# Antibody Fv replacements against a FeoA domain protein

The target is a FeoA domain protein from Planctomycetota.

Target sequence: MSANPVPLDTLKPEDHGVIVDMSGDPCHLKRLQEIGLQVGCNVRMVCPGKPCMICVEGRRLSLRLDEQAEIFVATDDASHC

Starting Fv, with heavy (HC) and light (LC) chains each numbered sequentially: VH: QVQLQESGGDLVKPGGSLRLSCAASGFNFSYLEMNWVRQAPGKGLEWLSSINPYSGKTNYADSVKGRFTISRDNAKNSLYLQMNSLRAEDTAVYYCARLPSVVKLSSSSYYWGQGTLVTVSS VL: QSALTQPPSASGSPGQSVTISCTGTSSDLVGGDFVSWYQQHPGKAPKLMIYEVSKRPSGVPDRFSGSKSGNTASLTVSGLQAEDEADYFCSSITRSNKYVFGGGTKLTVL

This is the structural model for those sequences.
């Protein structure tokens, strides 16, 4: 059921999935995880862009991903069939 | 059963090249950042390199940058280390490993292989 | 030079507690929150005993514990047993996302 992982910033509005990995500056990744952006969390794209707005476990977050972190999301492949 | 098995260790002359392989089984290799770590005889551990499973981004210790190349083949559950311009100080047991990272995973399983010996000598 | 400094040796008698220190000396390290400890018996691969300062992987006895204060992390082995005689290495992650290892501590059970 899981899709191949894609970068979070490539999601369209209302796309959703599960965070499977993150990469980037260790201090920034630590801070993101402390505010709830962790592997295993469900995410939904609200407003793509730089910054983007996402919903993580029911909370909205504004993220600037290009400079500090890459976040990889497994999406539901069934939505493409 | 989780298994990491290194291979390709050999005796080589200085300036030579060698390619190490690490075969993985019993876990989701394609989702995990993998590492090479070495230990010279009677010495401590030295991290060498890592490769991200999704982006393919690599990182290297200064001691091997420009001479060693890490790569992976997720379809074959395999990790590789191409070692060029080998020197006597590269003599060590080489391990492939999944190390704890800054990214917290839902699984806390961490693995090391048994190692493969590389000897660089005239 | 290692960014992580460990004493070269430590010792204790069976049943006692021994603490091994690991001190970070570089501003390049990620705050000390990502300290790991490895046990290595002669001729064997390292085994992860502690990660994220104080967490134990499955199968590691609770007599192994980790902590930190300031720039110093500590591994404590309580109820010391003969099989605890081994080399112990601390490890952390630099700000450039590279791993570093301490020089190791040889633990002797008297």

All structures and binding outcomes described here come from computation, not experiment.

## HC S55R and LC F34Q

HC S55, in CDR-H2, only grazes target E70 and F72, while LC F34, in CDR-L1, rests against target K30. Replacing both gives a candidate that scores below the starting design, which remains the incumbent. No reliable pose emerges. Losing the ring beside K30 may matter, as may the bulk of arginine.

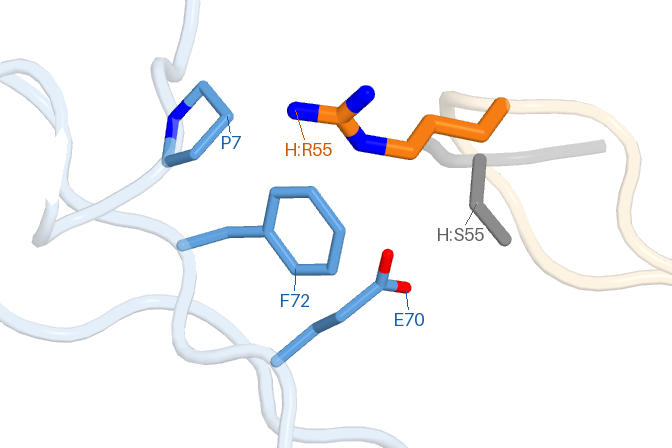
HC S55R overlaid on the earlier pose near target P7, E70 and F72, with the old side chain gray, the new one orange and target residues blue. In every panel, a dashed line is a polar contact in that particular model; the description keeps to bonds found in a majority of the models.

## HC E33G and LC L105-independent positions unchanged: HC L105P

HC E33, in CDR-H1, has no stable target contact, and HC L105, in CDR-H3, packs against target V39. The candidate ranks level with the incumbent and is not kept. Neither new residue holds a contact, but LC N97 gains a hydrogen bond to the target G24 backbone. The V39 contact appears dispensable, or its loss is offset.

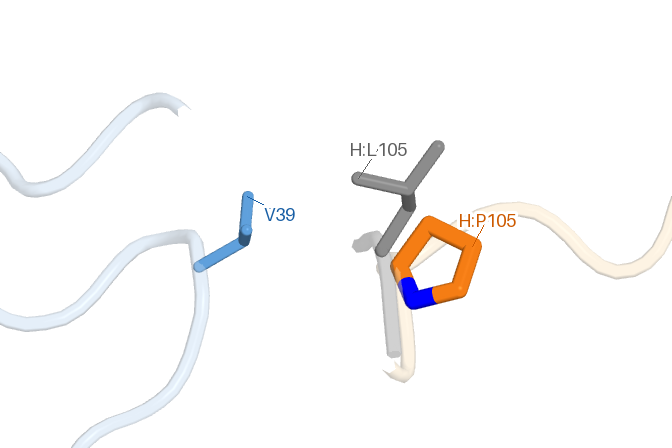
HC L105P beside target V39.

## HC Y54R and LC V30G

HC Y54, in CDR-H2, lies across target P5, V20, D21 and F72, and LC V30, in CDR-L1, meets target P26. With both replaced, the modelled interface deteriorates, and the incumbent stays. The pose is uncertain, so contacts cannot show which replacement is responsible.

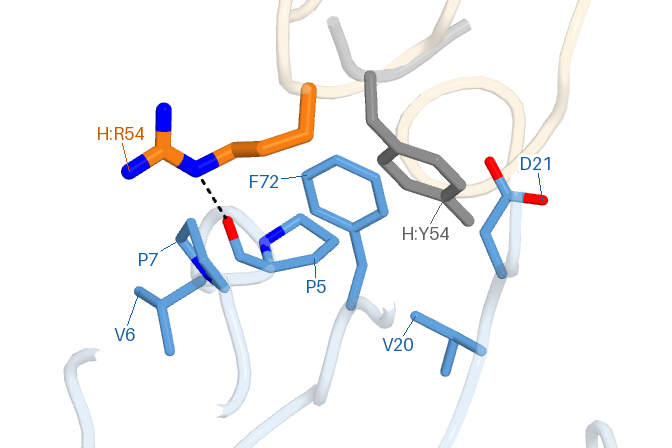
HC Y54R near target P5, V20, D21 and F72.

## HC N52R and HC S106T

HC N52, in CDR-H2, hydrogen-bonds to target D21, whereas HC S106, in CDR-H3, has no steady partner. This candidate scores far above the incumbent and succeeds it.

HC R52 forms a salt bridge with target D21 and a hydrogen bond to the target M22 backbone, while HC T106 just brushes target V39. HC K104 adds packing against target Q33, and LC N97 bonds to the target G24 backbone. A long, positive side chain plausibly suits this acidic site, although the replacements are not tested separately.

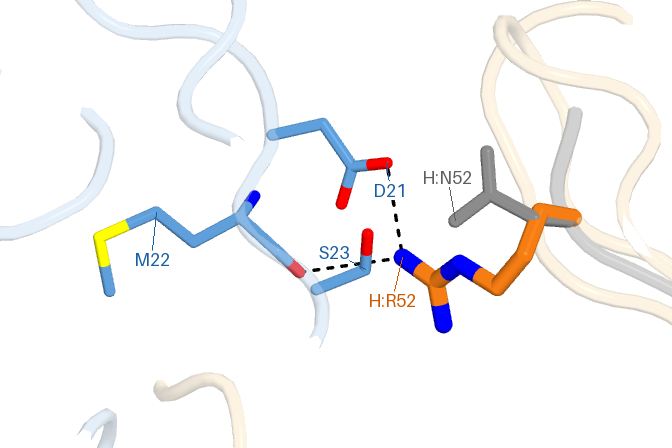
HC N52R with target D21, M22 and S23.

## HC Y54R and LC V30L

HC Y54 still covers target P5, V20, D21 and F72, and LC V30 still touches target P26. The candidate ranks higher and becomes the incumbent.

The pose shifts. HC R54 packs against target P7 and F72, forms a salt bridge with D9 and bonds through its backbone to E70. In CDR-H1, HC Y31 takes over target P5 and V20, and HC N28 hydrogen-bonds to target N4. LC L30 has no steady contact, and the HC R52 bridge to target D21 disappears, along with the recent HC K104 and LC N97 gains. Y54R featured in an earlier decline, so its value probably depends on context, such as HC R52 or the residue at LC 30.

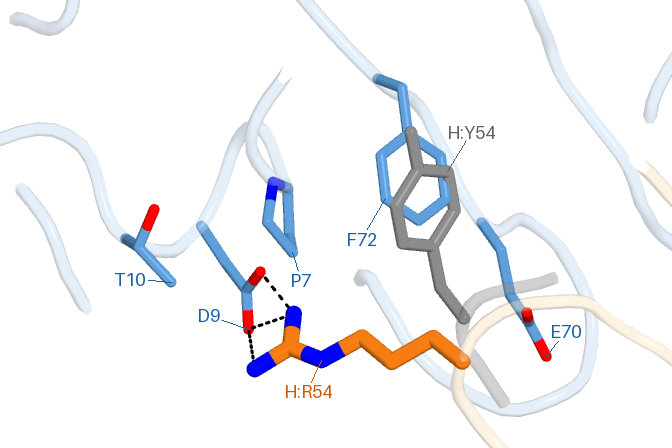
HC Y54R near target P7, D9, E70 and F72, with the old binder overlaid on the new pose.

## HC P53N and HC R98I

In the incumbent, HC P53 of CDR-H2 sits against target S23 and F72, and HC R98 of CDR-H3 pairs with target D21. The modelled interface deteriorates sharply, and both replacements are dropped. No dependable pose is found. Isoleucine cannot form the salt bridge, and removing proline may loosen the loop.

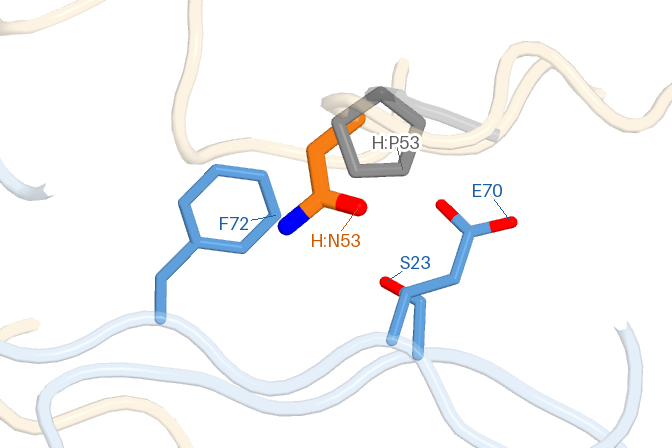
HC P53N overlaid on the earlier pose near target S23, E70 and F72.

## HC S108G and LC F34Y

HC S108, in CDR-H3, makes no lasting target contact, and LC F34 packs against target K30. Scoring above the incumbent, this candidate is carried forward. LC Y34 keeps the K30 contact, HC G108 has no stable partner, and LC L30 now reaches target P26. Tyrosine preserves a flat surface for the lysine's aliphatic stem and glycine may let CDR-H3 relax, but neither can be credited alone.

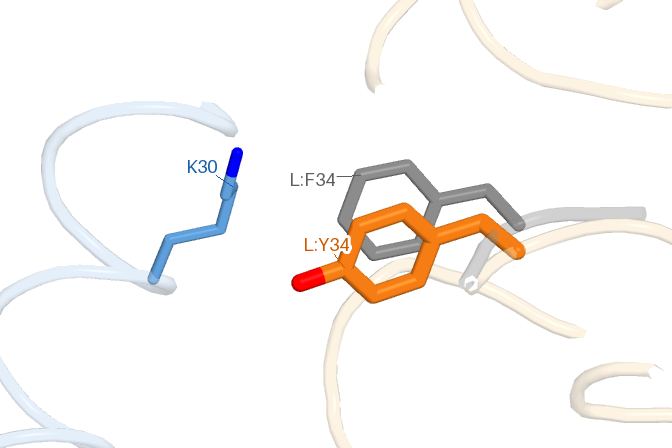
LC F34Y beside target K30.

## HC R54I and LC L30F

HC R54 engages target P7, D9, E70 and F72, while LC L30 touches target P26. The candidate ranks far lower, leaving the incumbent in place.

The pose moves, and HC I54 occupies the site the original tyrosine held on target P5, V20, D21 and F72. HC R52 regains target D21, but HC N28 loses target N4, HC Y31 loses target P5 and D21, and LC F30 finds no steady partner. Without a positive charge for target D9, the binder seems to slip toward its earlier arrangement.

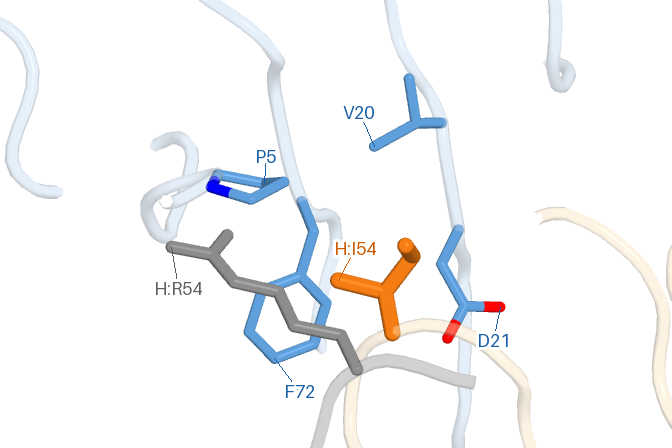
HC R54I near target P5, V20, D21 and F72, with the old binder overlaid on the new pose.

## HC Y31W and LC Y34S

HC Y31 covers target P5, V20, D21 and F72, and LC Y34 lies against target K30. The pair scores far below the incumbent and is discarded.

HC W31 retains all four partners, but LC S34 loses K30. The backbone hydrogen bonds from HC V102 and K104 to target Q33 also vanish, as does LC L30 packing on target P26. New contacts, including an HC R52 bridge to target D25, do not compensate. The losses cluster on one target helix, suggesting that the LC ring helps hold the binder there.

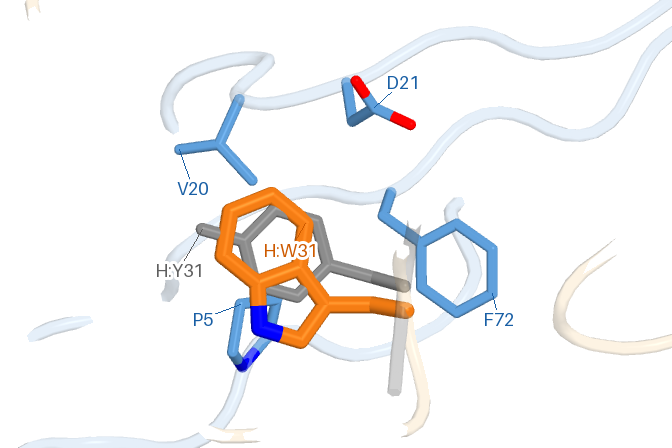
HC Y31W with target P5, V20, D21 and F72.

## HC R52S and LC L30R

HC R52 now lies against target G24 and forms a salt bridge with target E70, and LC L30 contacts target P26. The modelled interface deteriorates greatly, so the incumbent stands. The candidate has no trustworthy pose. Serine lacks the reach and charge for E70, and LC R30 may be repelled by target K30.

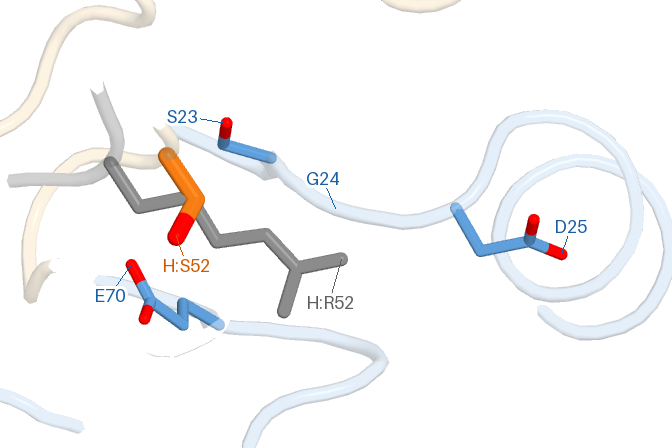
HC R52S near target S23, G24, D25 and E70.

## HC P53H and HC R54H

HC P53 contacts target S23 and F72, and HC R54 carries the bridge to target D9. The double histidine candidate ranks much lower and is set aside. HC H53 scarcely reaches target F72, while HC H54 packs against target P7, E70 and F72 without bridging to D9. HC R52 loses target E70, and LC L30 loses target P26. Shorter than arginine and mostly neutral, histidine probably cannot sustain the charged network.

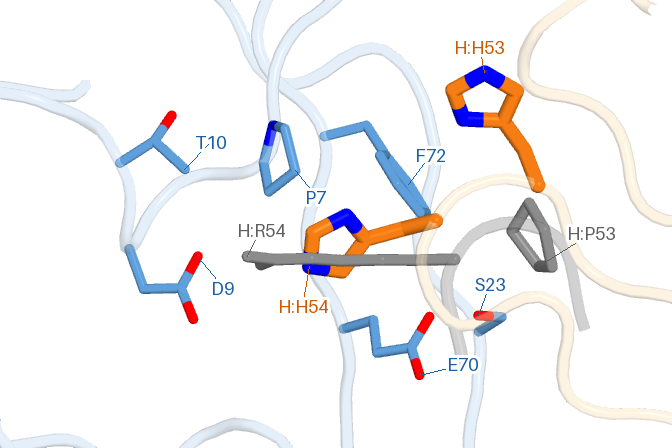
HC R54H and HC P53H near target P7, D9, S23, E70 and F72.

## LC L30V and LC N97G

LC L30 and LC N97, the latter in CDR-L3, both rest on target P26. The score is essentially unchanged, and the incumbent is retained. LC V30 makes a backbone hydrogen bond to target K30, and LC G97 only skims target P26. This edge appears to tolerate smaller side chains.

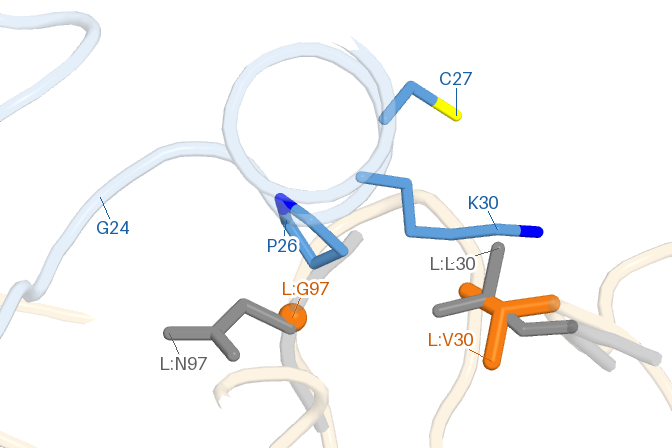
LC L30V and LC N97G near target G24, P26, C27 and K30.

## HC R54K and LC L30W

HC R54 ties together target P7, D9, E70 and F72, and LC L30 meets target P26. This candidate ranks about even with the incumbent and is not adopted. HC K54 preserves the D9 salt bridge and the backbone bond to E70, suggesting that charge and reach matter more than arginine itself. LC W30 spreads over target P26, C27 and K30 with no net gain for the pair.

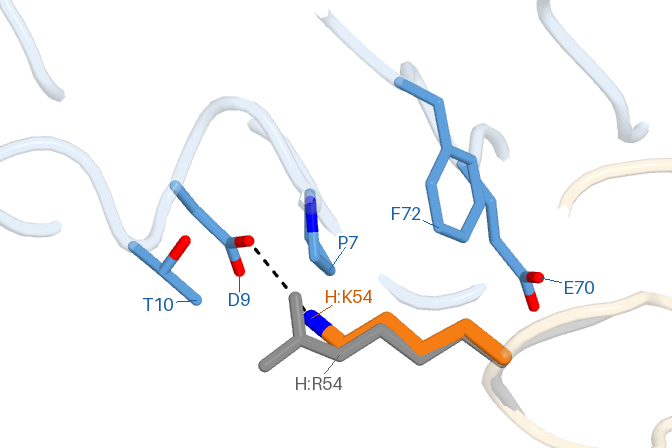
HC R54K with target P7, D9, E70 and F72.

## HC S55D and LC Y34E

HC S55 now hydrogen-bonds to target E70 through both backbone and side chain, while LC Y34 packs against target K30. With two acidic replacements the candidate falls far below the incumbent and is dropped. No convincing pose results. Aspartate probably repels E70, and any attraction between glutamate and K30 is evidently not enough.

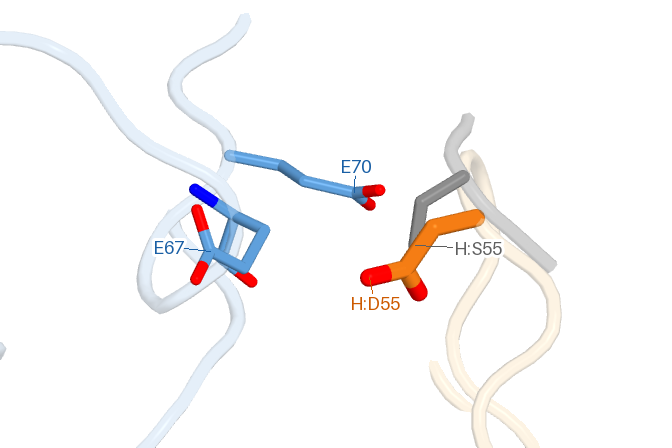
HC S55D near target E67 and E70.

## HC R98N and LC N97L

HC R98 forms a salt bridge with target D21, and LC N97 touches target P26. The candidate scores far lower, and the incumbent holds. Its pose is unresolved. Both candidates lacking HC R98 fare poorly, which points to the D21 bridge, though each carries a second replacement.

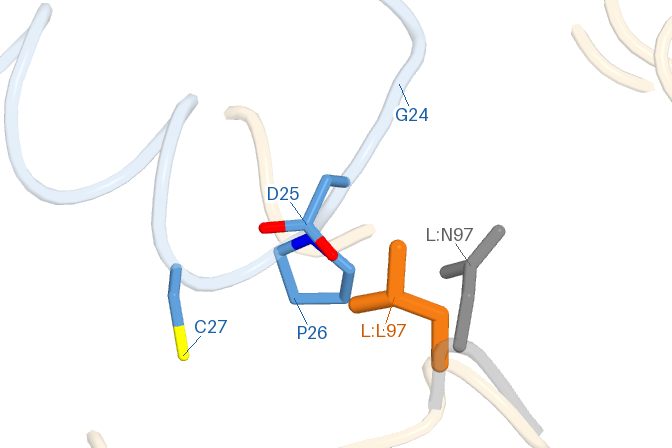
LC N97L overlaid on the earlier pose near target G24, D25, P26 and C27.

## HC R52H and HC R54V

HC R52 and HC R54 form salt bridges with target E70 and D9, respectively. Replacing both makes the modelled interface deteriorate severely, and neither replacement is kept. No pose is predicted with confidence, plausibly because CDR-H2 loses two positive charges facing an acidic surface.

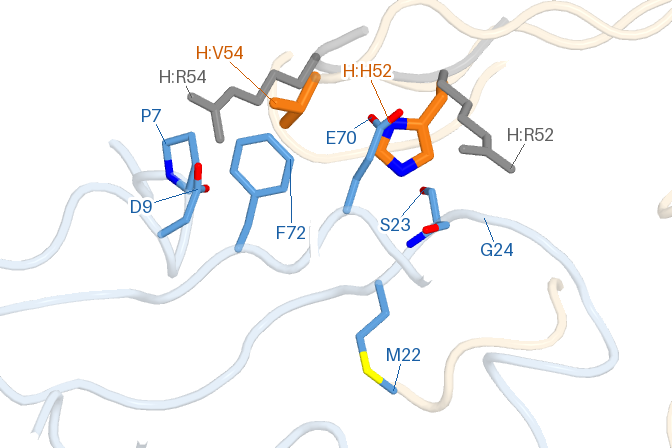
HC R54V and HC R52H overlaid on the earlier pose near target D9, G24, E70 and F72.

## Final design

The best design carries HC N52R, Y54R, S106T and S108G with LC V30L and F34Y. It ranks far higher than the start, and its interface is confidently predicted.

Final sequence: VH: QVQLQESGGDLVKPGGSLRLSCAASGFNFSYLEMNWVRQAPGKGLEWLSSIRPRSGKTNYADSVKGRFTISRDNAKNSLYLQMNSLRAEDTAVYYCARLPSVVKLTSGSYYWGQGTLVTVSS VL: QSALTQPPSASGSPGQSVTISCTGTSSDLLGGDYVSWYQQHPGKAPKLMIYEVSKRPSGVPDRFSGSKSGNTASLTVSGLQAEDEADYFCSSITRSNKYVFGGGTKLTVL

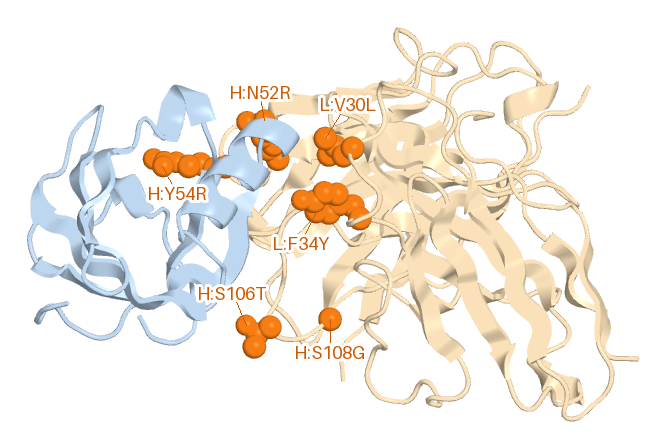
The final complex, with target pale blue, binder pale orange and side chains that differ from the start as orange spheres.

## What the predictions favor

The predictions favor long, positive side chains facing three target acids: HC R52 at E70, HC R98 at D21, and arginine or lysine at HC 54 for D9. HC P53 and a small, neutral hydrogen-bonding residue at HC 55 complete this cluster.

Aromatic rings appear to suit HC 31, over target P5, V20 and F72, and LC 34, against target K30. CDR-H3 contributes valines against target M22, P26 and L29, plus backbone bonds to target Q33. HC 105 and LC 30 seem more permissive.

The predictions argue against neutralizing the three arginines, placing an acid beside target E70, or removing the ring at LC 34. Because every candidate pairs two replacements, these preferences for individual positions remain inferences.